# Residue replacements in a minibinder against SEC7

The target is the SEC7 domain of the *Saccharomyces cerevisiae* ADP-ribosylation factor guanine nucleotide-exchange factor SEC7.

Target sequence: LKLRKTALSECIAIFNNKPKKAIPVLIKKGFLKDDSPISIAKWLLETEGLDMAAVGDYLGEGDDKNIAIMHAFVDEFDFTGMSIVDALRSFLQSFRLPGEGQKIDRFMLKFAERFVDQNPGVFSKADTAYVLSYSLIMLNTDLHSSQIKNKMSLQEFLENNEGIDNGRDLPRDFLEGLFNEIANNEI

Starting binder: MSEDEKRRRFIRLFMRYLKENLGKLPFLFDALDEVLEEEGGEIDDPEEVFERALELADERAEEAEQ

In silico complex, binder last:
Amino acid sequence: LKLRKTALSECIAIFNNKPKKAIPVLIKKGFLKDDSPISIAKWLLETEGLDMAAVGDYLGEGDDKNIAIMHAFVDEFDFTGMSIVDALRSFLQSFRLPGEGQKIDRFMLKFAERFVDQNPGVFSKADTAYVLSYSLIMLNTDLHSSQIKNKMSLQEFLENNEGIDNGRDLPRDFLEGLFNEIANNEI
Amino acid sequence: MSEDEKRRRFIRLFMRYLKENLGKLPFLFDALDEVLEEEGGEIDDPEEVFERALELADERAEEAEQ
């Protein structure tokens, strides 16, 4: 048991430095059943001590294998009955969003698809959730950064979201609720 | 223009593009990274940076389709 904890810690260290090299070692040591996307995704979700930036960079890579792993990773979340703000909060606590725009966009597309699939009737389509999610992330950073003195107003947030629900506006009270939810609790 | 005002204009321009041009965002992000790298990472005129990035994104989207 002590030997097995040491083996896992060594695998975590490998992953945090060179994620792809860790996968064969994890299989050899019995921490992964196989290298299937679902096996890797579950390991990433369940394992404490992973570097959240390494997880985000690994999941965000554009290779077909990594995209499949990222999709399996997102598909493990249950957003049913959550507000989109709570869903984003839950999602973004499991990894650090990478800085490259194309990587961010892959995450945002899959998140929006998963959210809409689990919450039918909230938005007209996944595109609405996708656009709204970007505006919410930008709002969160603007409202909670100590480097920003002139904060985004509710009116500016509403304007950024005009027409996103299949050419129509989402209800004003709904958007105001999301604004206040973030203003009171940073994601 | 203050840094807060520059940031706010960039957000508005980004959200407008996003709403009007679903499917082209990867080209825009790639183009923005290139334009910002050329400018040393500092944005003096967000509209000019954005317009240059749009031109690059459109050009690359067309090249990929050919």
């Amino acid at each position: 048991l002590k030997l097995r904890k040491t083996a896992l810690s060594e695998c975590i260290a490998i992953f945090n430095n060179k994620p792809k090299k860790a996968i064969p070692v994890l299989i050899k040591k019995g921490f992964l059943k196989d290298d299937s996307p679902i096996s890797i995704a579950k390991w990433l979700l369940e394992t404490e001590g992973l570097d959240m930036a390494a997880v985000g960079d690994y999941l965000g890579e554009g290779d077909d294998k990594n995209i499949a792993i990222m999709h399996a990773f997102v598909d493990e979340f249950d957003f049913t009955g959550m507000s989109i703000v709570d869903a984003l909060r839950s999602f973004l606590q499991s990894f650090r969003l990478p800085g490259e725009g194309q990587k961010i966009d892959r995450f945002m597309l899959k998140f929006a698809e998963r959210f809409v699939d689990q919450n039918p009737g909230v938005f007209s389509k996944a595109d609405t959730a996708y656009v709204l999610s970007y505006s919410l992330i930008m709002l969160n950073t603007d409202l909670h950064s100590s480097q920003i003195k002139n904060k985004m107003s509710l009116q500016e947030f509403l304007e950024n979201n005009e027409g996103i629900d299949n050419g129509r506006d989402l209800p004003r009270d709904f958007l105001e609720g999301l604004f206040n939810e973030i203003a009171n609790n940073e994601i | 223009m203050s840094e807060d005002e520059k940031r706010r204009r960039f957000i508005r321009l980004f959200m407008r593009y996003l709403k009007e041009n679903l499917g082209k965002l990867p080209f825009l992000f790639d183009a923005l990274d290139e334009v910002l790298e050329e400018e040393g990472g500092e944005i003096d005129d967000p509209e000019e940076v954005f317009e240059r990035a749009l031109e690059l994104a459109d050009e690359r989207a067309e090249e990929a389709e050919q």

Nothing here is measured in a lab: every structure and every outcome is a computed prediction.

## Step 1: L18P, L25A, P26G, F29L

Q: How do these replacements alter the way the binder recognises the target?

A: Predicted recognition worsens sharply, so the starting binder remains the working design. Its L18 lies against target Y130, V131 and Y134, but the variant cannot be placed reliably. Proline may disrupt helix 1, though its effect is not isolated.

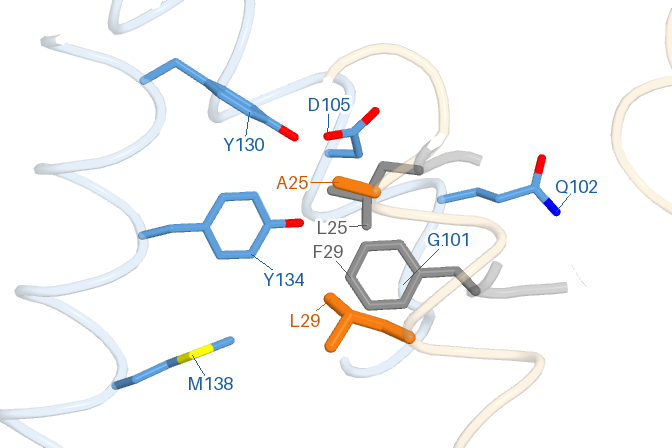
F29L and L25A, with old side chains gray and new ones orange, near target G101, D105 and Y134 in blue. Here and below, any dashes link polar atoms that lie close in one sampled model; the text follows the consensus of the predictions, so the two can differ.

## Step 2: D4H, K19E, P26H, F29L

Q: Does this variant gain or lose affinity compared with the working design?

A: It loses much of its predicted affinity and is dropped. Binder D4 originally hydrogen-bonds to the backbone of target K149 and N150, and binder K19 to that of target E159, N160 and E162. Glutamate may be unwelcome beside that acidic stretch, but no dependable bound structure emerges to check this.

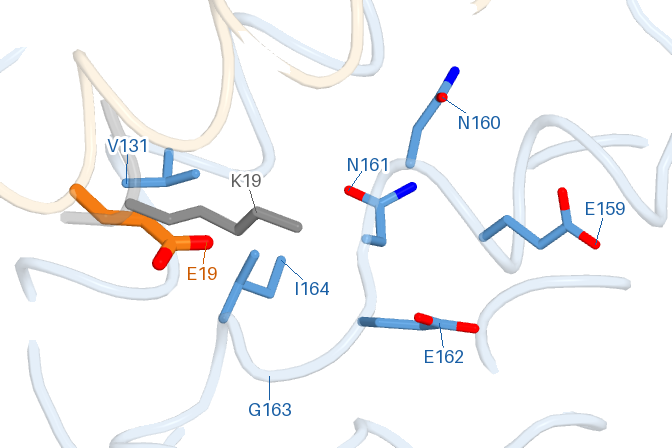
K19E near target E159, N160 and E162.

## Step 3: L25A, P26G, F29L, D58R

Q: Do these replacements strengthen binding?

A: Yes, predicted binding strengthens, and this becomes the working design. Binder A25 and G26 form backbone hydrogen bonds to target D105, plausibly because alanine allows a closer approach and glycine supplies the NH that proline lacks. Binder L29 extends its contacts to target I104 and Y134, while binder G23 and D30 gain hydrogen bonds to target Y130 and G101, respectively. Binder R58 makes no lasting contact.

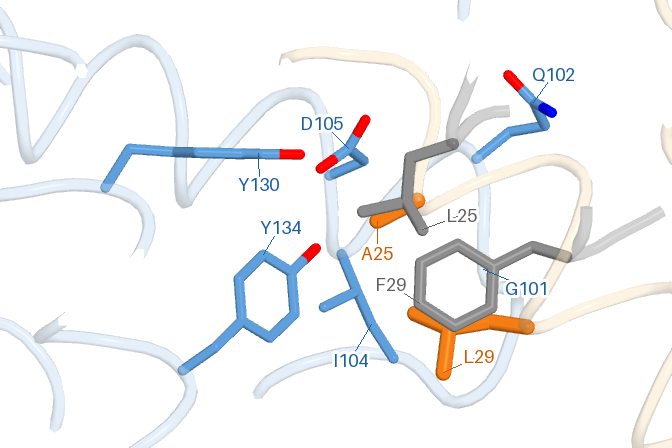
F29L and L25A near target I104, D105 and Y134.

## Step 4: I11V, M15Q, K24V, F27H

Q: Do these replacements reduce binding?

A: Yes, predicted binding falls, so they are discarded. The binder's shorter V11 keeps target M138 but loses M152. Binder Q15 and H27 add hydrogen bonds, to the target's V131/S135 backbone and Q102 respectively, which may not repay the lost hydrophobic packing.

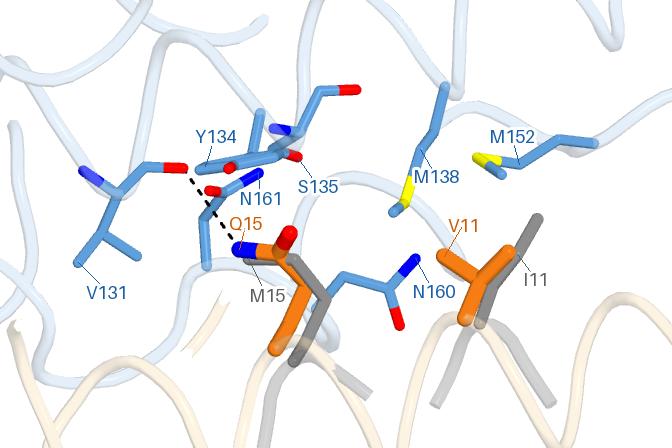
M15Q and I11V near target S135, M138 and M152.

## Step 5: D4T, L22V, D30Y

Q: If these replacements were made, would binding suffer?

A: Yes, predicted binding suffers, and the working design stands. Binder T4 loses the hydrogen bonds to the backbone of target K149 and N150, and binder Y30 loses those to target G101 and Q102. Binder V22 keeps leucine's partners, so the missing aspartates seem the likelier cause.

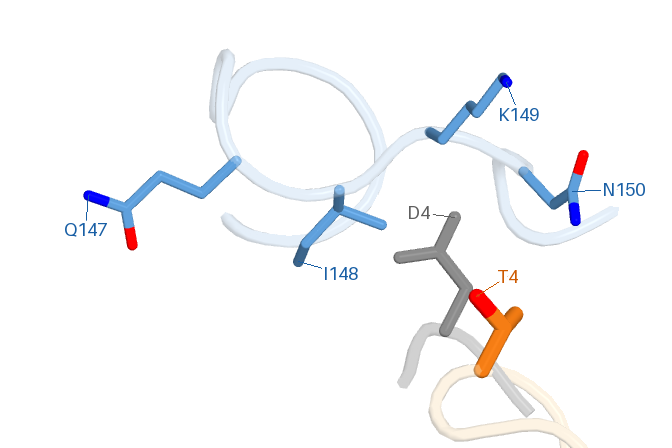
D4T near target I148, K149 and N150.

## Step 6: A25L, G26P, L29F

Q: How do these reversions alter recognition?

A: Predicted recognition is essentially unchanged, and they are not kept. The backbone bonds to target D105 disappear, though packing by binder L25 may compensate. This variant is simply the starting binder plus D58R, which suggests that R58 contributes to the gain in step 3, in a way the contacts do not explain.

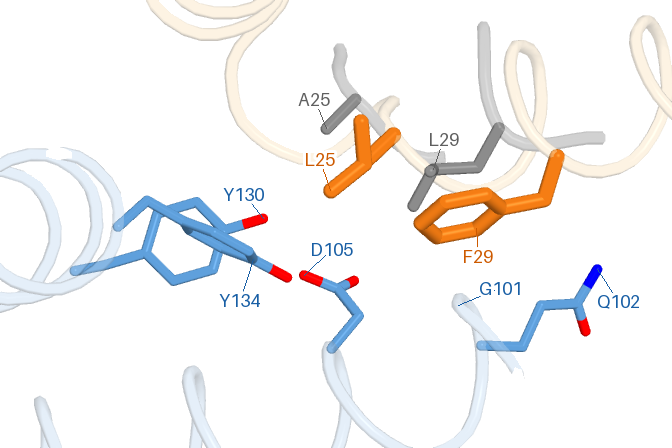
L29F and A25L near target G101, D105 and Y134, with the old binder laid onto the new pose.

## Step 7: A25Y, F27Y, L29M

Q: Does this variant gain or lose affinity?

A: Predicted affinity drops steeply, and the variant is set aside. Binder Y25 touches target Y134 but lacks alanine's backbone bond to target D105. Binder F14 also loses target Y134 and M138, so tyrosine's bulk may disturb how both helices sit.

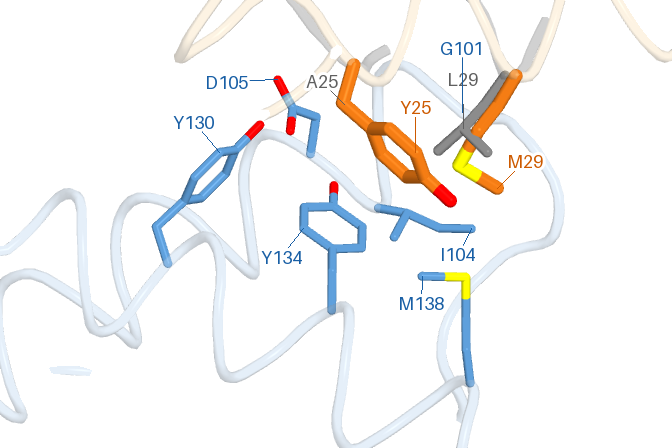
A25Y and L29M near target I104, D105 and Y134.

## Step 8: L22P

Q: Does L22P strengthen binding?

A: Yes, predicted binding strengthens slightly, and P22 joins the working design. Like leucine, it rests against target D127 and Y130. Binder A25 gains a backbone bond to target Y130, and binder M15 reaches target M138. Proline may steady the loop between helices 1 and 2 in a useful shape.

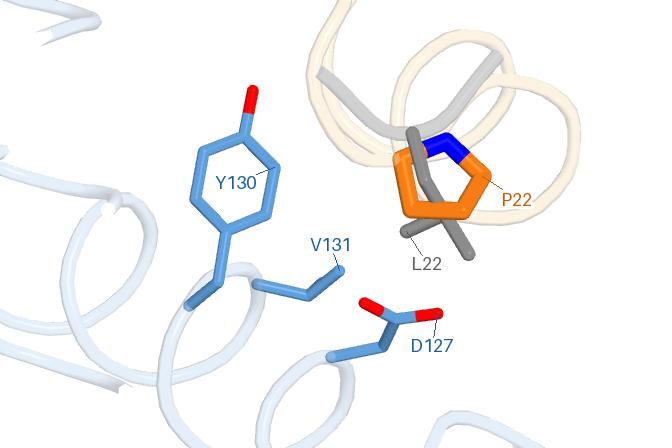
L22P near target D127, Y130 and V131.

## Step 9: K6I, R9L, P22L, L29F

Q: Do these replacements reduce binding?

A: Yes, modelled binding weakens, and none is kept. Binder L22 loses target Y130, binder F29 loses target I104, and binder G26 loses its bond to target D105. Binder positions 6 and 9 make no lasting contact, so a poorer fit around the loop and helix 2 seems likelier to matter.

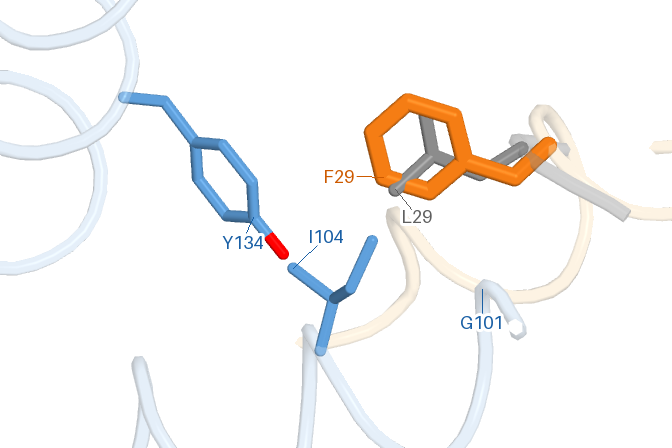
L29F near target G101, I104 and Y134.

## Step 10: L18W

Q: If L18W were made, would binding suffer?

A: Yes, predicted binding suffers, so leucine stays. Tryptophan keeps target Y130, V131 and Y134 and adds a hydrogen bond to Y130. However, binder F14 loses target Y134 and binder L29 loses target I104, suggesting that the large ring compromises the surrounding packing.

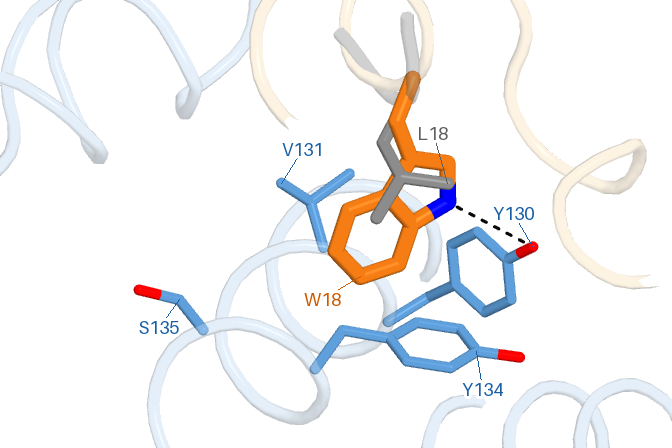
L18W near target Y130, V131 and Y134.

## Step 11: M15L, L18I, L28I, E39R

Q: How do these replacements alter recognition?

A: Predicted recognition improves, and all four enter the working design. Binder L15 trades target M138 for Y134 while keeping S135 and N160, and binder I18 retains leucine's partners. These branched side chains may fit the hydrophobic surface better, although binder L29 loses target Y134. Binder I28 and R39 lack steady contacts but could contribute indirectly.

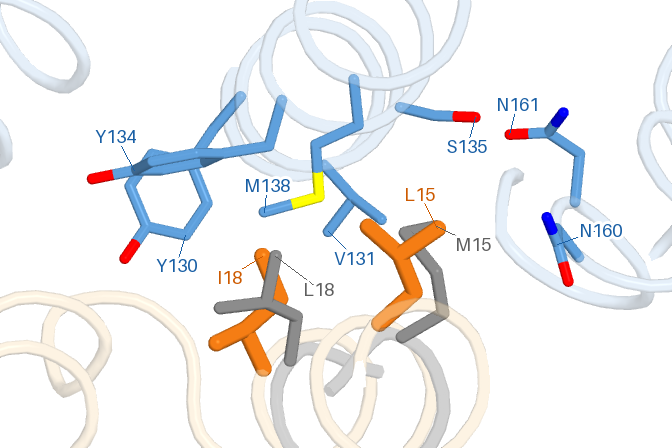
M15L and L18I near target Y130, Y134 and N160.

## Step 12: R12S, Y17F, L56I

Q: Does this variant gain or lose affinity?

A: Neither; predicted affinity is conserved, and the working design stands. Binder position 12 only grazes target N160 with either side chain, and binder positions 17 and 56 do not engage the target, so there seems little to disturb.

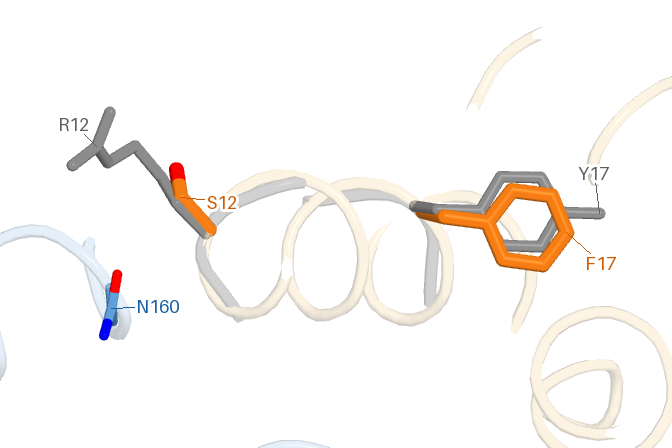
R12S and Y17F, with target N160.

## Step 13: S2T, R12S, A61I

Q: Do these replacements strengthen binding?

A: Yes, predicted binding strengthens slightly, and all three are carried forward. Binder S12 merely brushes target N160, while binder T2 and I61 have no stable target partners. The contacts do not explain the gain.

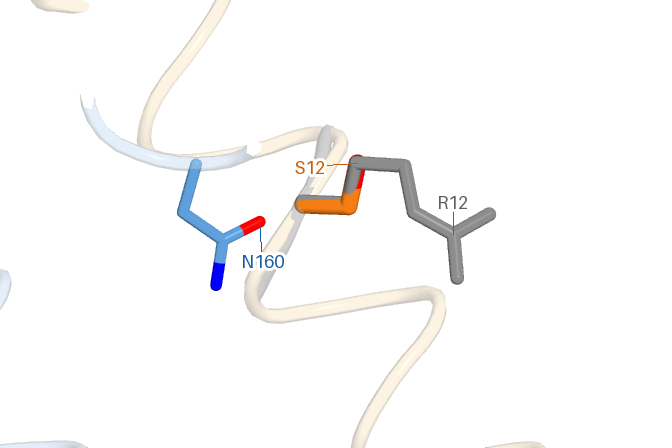
R12S near target N160.

## Step 14: E5Y, R8D, L15R, I18S

Q: Do these replacements reduce binding?

A: Yes, predicted binding falls greatly, and they are discarded. R8D removes the binder's salt bridges to target D142 and E156. The binder sits differently, with its new R15 taking over those acids and its S18 meeting target N160 instead of Y130, V131 and Y134. The acidic pair may pull the relocated arginine toward it, at the expense of hydrophobic packing.

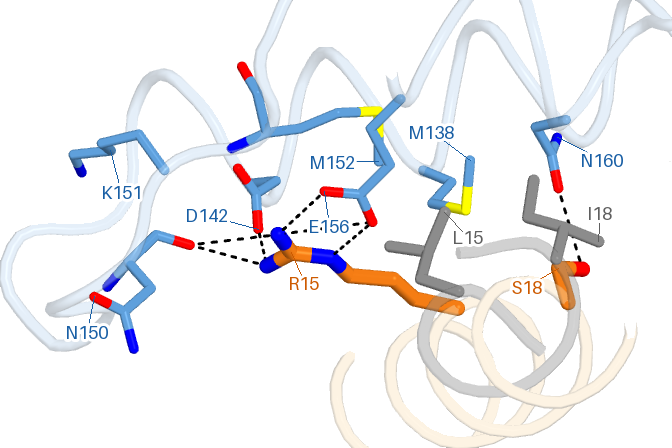
L15R and I18S near target D142, E156 and N160, with the old binder laid onto the new pose.

## Step 15: R7N, L15M, I18L, P22L

Q: If these replacements were made, would binding suffer?

A: No, predicted binding holds steady, and the working design is unchanged. Binder N7 only skims target I148, but binder M15, L18 and L22 preserve most packing. Binder K19 gains a bond to the target's N160 backbone, perhaps offsetting small losses.

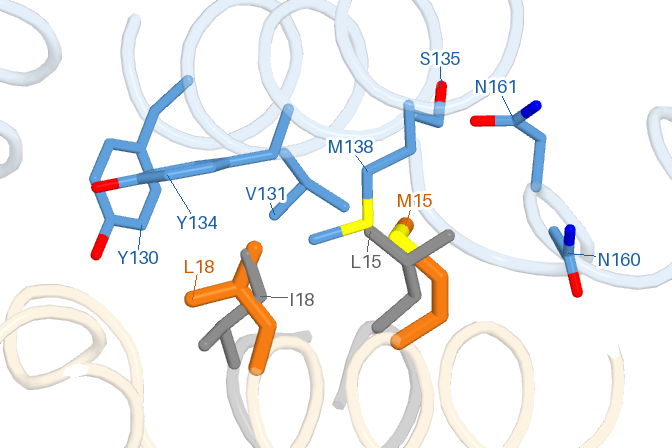
L15M and I18L near target Y134, S135 and N160.

## Step 16: I43V

Q: How does I43V alter recognition?

A: Predicted recognition stays about the same, and I43 is retained. This binder loop position has no lasting target contact either way. Elsewhere, binder K24 gains a backbone bond to target Y130, while binder F27 loses target Q102.

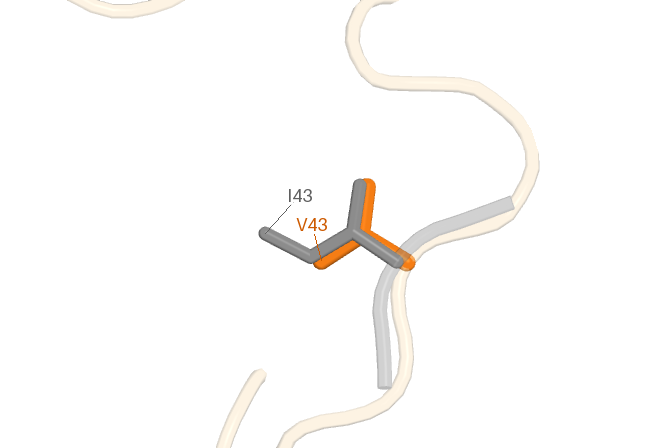
I43V, with no target residue close enough to draw.

## Step 17: I18L, P22I, A25L, E65D

Q: Does this variant gain or lose affinity?

A: It loses predicted affinity heavily and is dropped. Binder L18 and I22 keep their predecessors' partners, but binder positions 23, 25 and 26 lose their backbone bonds to target Y130 or D105. Leucine at 25 may hold this segment away. Since it is tolerated in step 6, any such penalty seems to depend on the surrounding sequence.

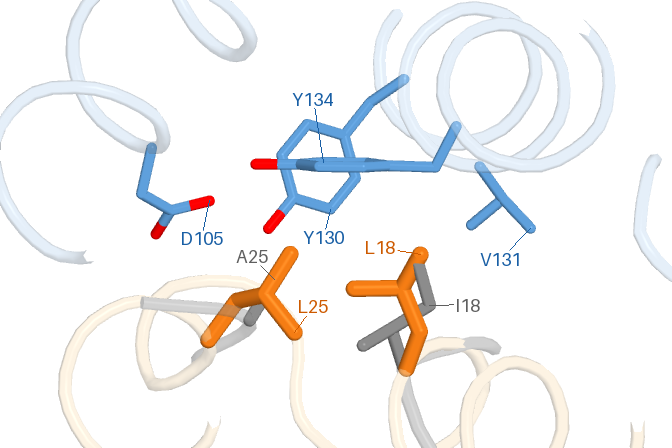
I18L and A25L near target D105, Y130 and Y134.

## Step 18: I11L, P22R, K24D, A25Y

Q: Do these replacements strengthen binding?

A: No, predicted binding gets far weaker, and none is kept. Binder R22 brings positive charge near target K125, binder Y25 loses the backbone bonds to target D105 and Y130, and binder L11 loses target M152. Repulsion, crowding and lost packing could all contribute.

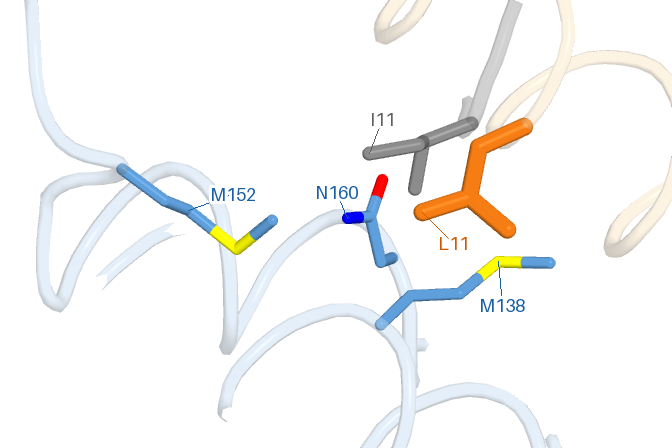
I11L near target M138 and M152.

## What this target wants from a binder

The best design comes from step 13 and is predicted to bind far better than the start. It carries S2T, R12S, M15L, L18I, L22P, L25A, P26G, L28I, F29L, E39R, D58R and A61I.

Final binder: MTEDEKRRRFISLFLRYIKENPGKAGFILDALDEVLEERGGEIDDPEEVFERALELARERIEEAEQ

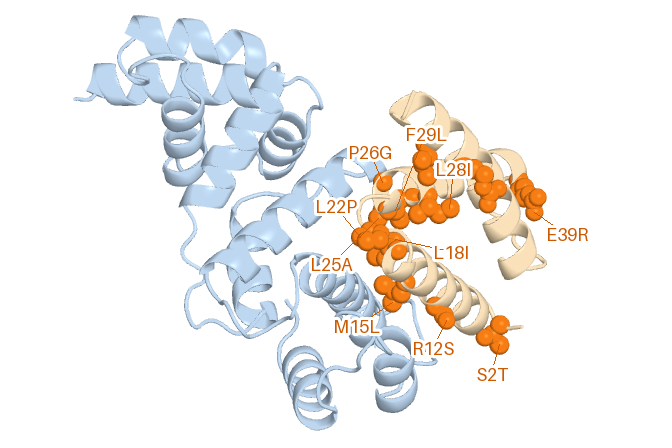
The final complex, with the target pale blue, the binder pale orange and side chains that differ from the start as orange spheres.

On binder helix 1, the predictions favor arginine at 8 facing target D142 and E156, with D4 and K19 hydrogen-bonding to the target's backbone. Binder I11 and F14, with medium-sized hydrophobic residues at 15 and 18, cover the surface formed by target Y130, V131, Y134, M138 and M152.

In the binder's loop and helix 2, they slightly favor proline at 22. Small residues at 25 and 26 let the backbone bond to target D105, although the original L25, P26 and F29 together do about as well in one setting. Binder L29 and D30 hold the region around target G101.

The predictions disfavor tryptophan at binder position 18. They also disfavor variants carrying proline or serine at 18, tyrosine at 25, arginine at 22 or aspartate at 8, and those that replace D4, I11 or D30, although these warnings all come from combined replacements.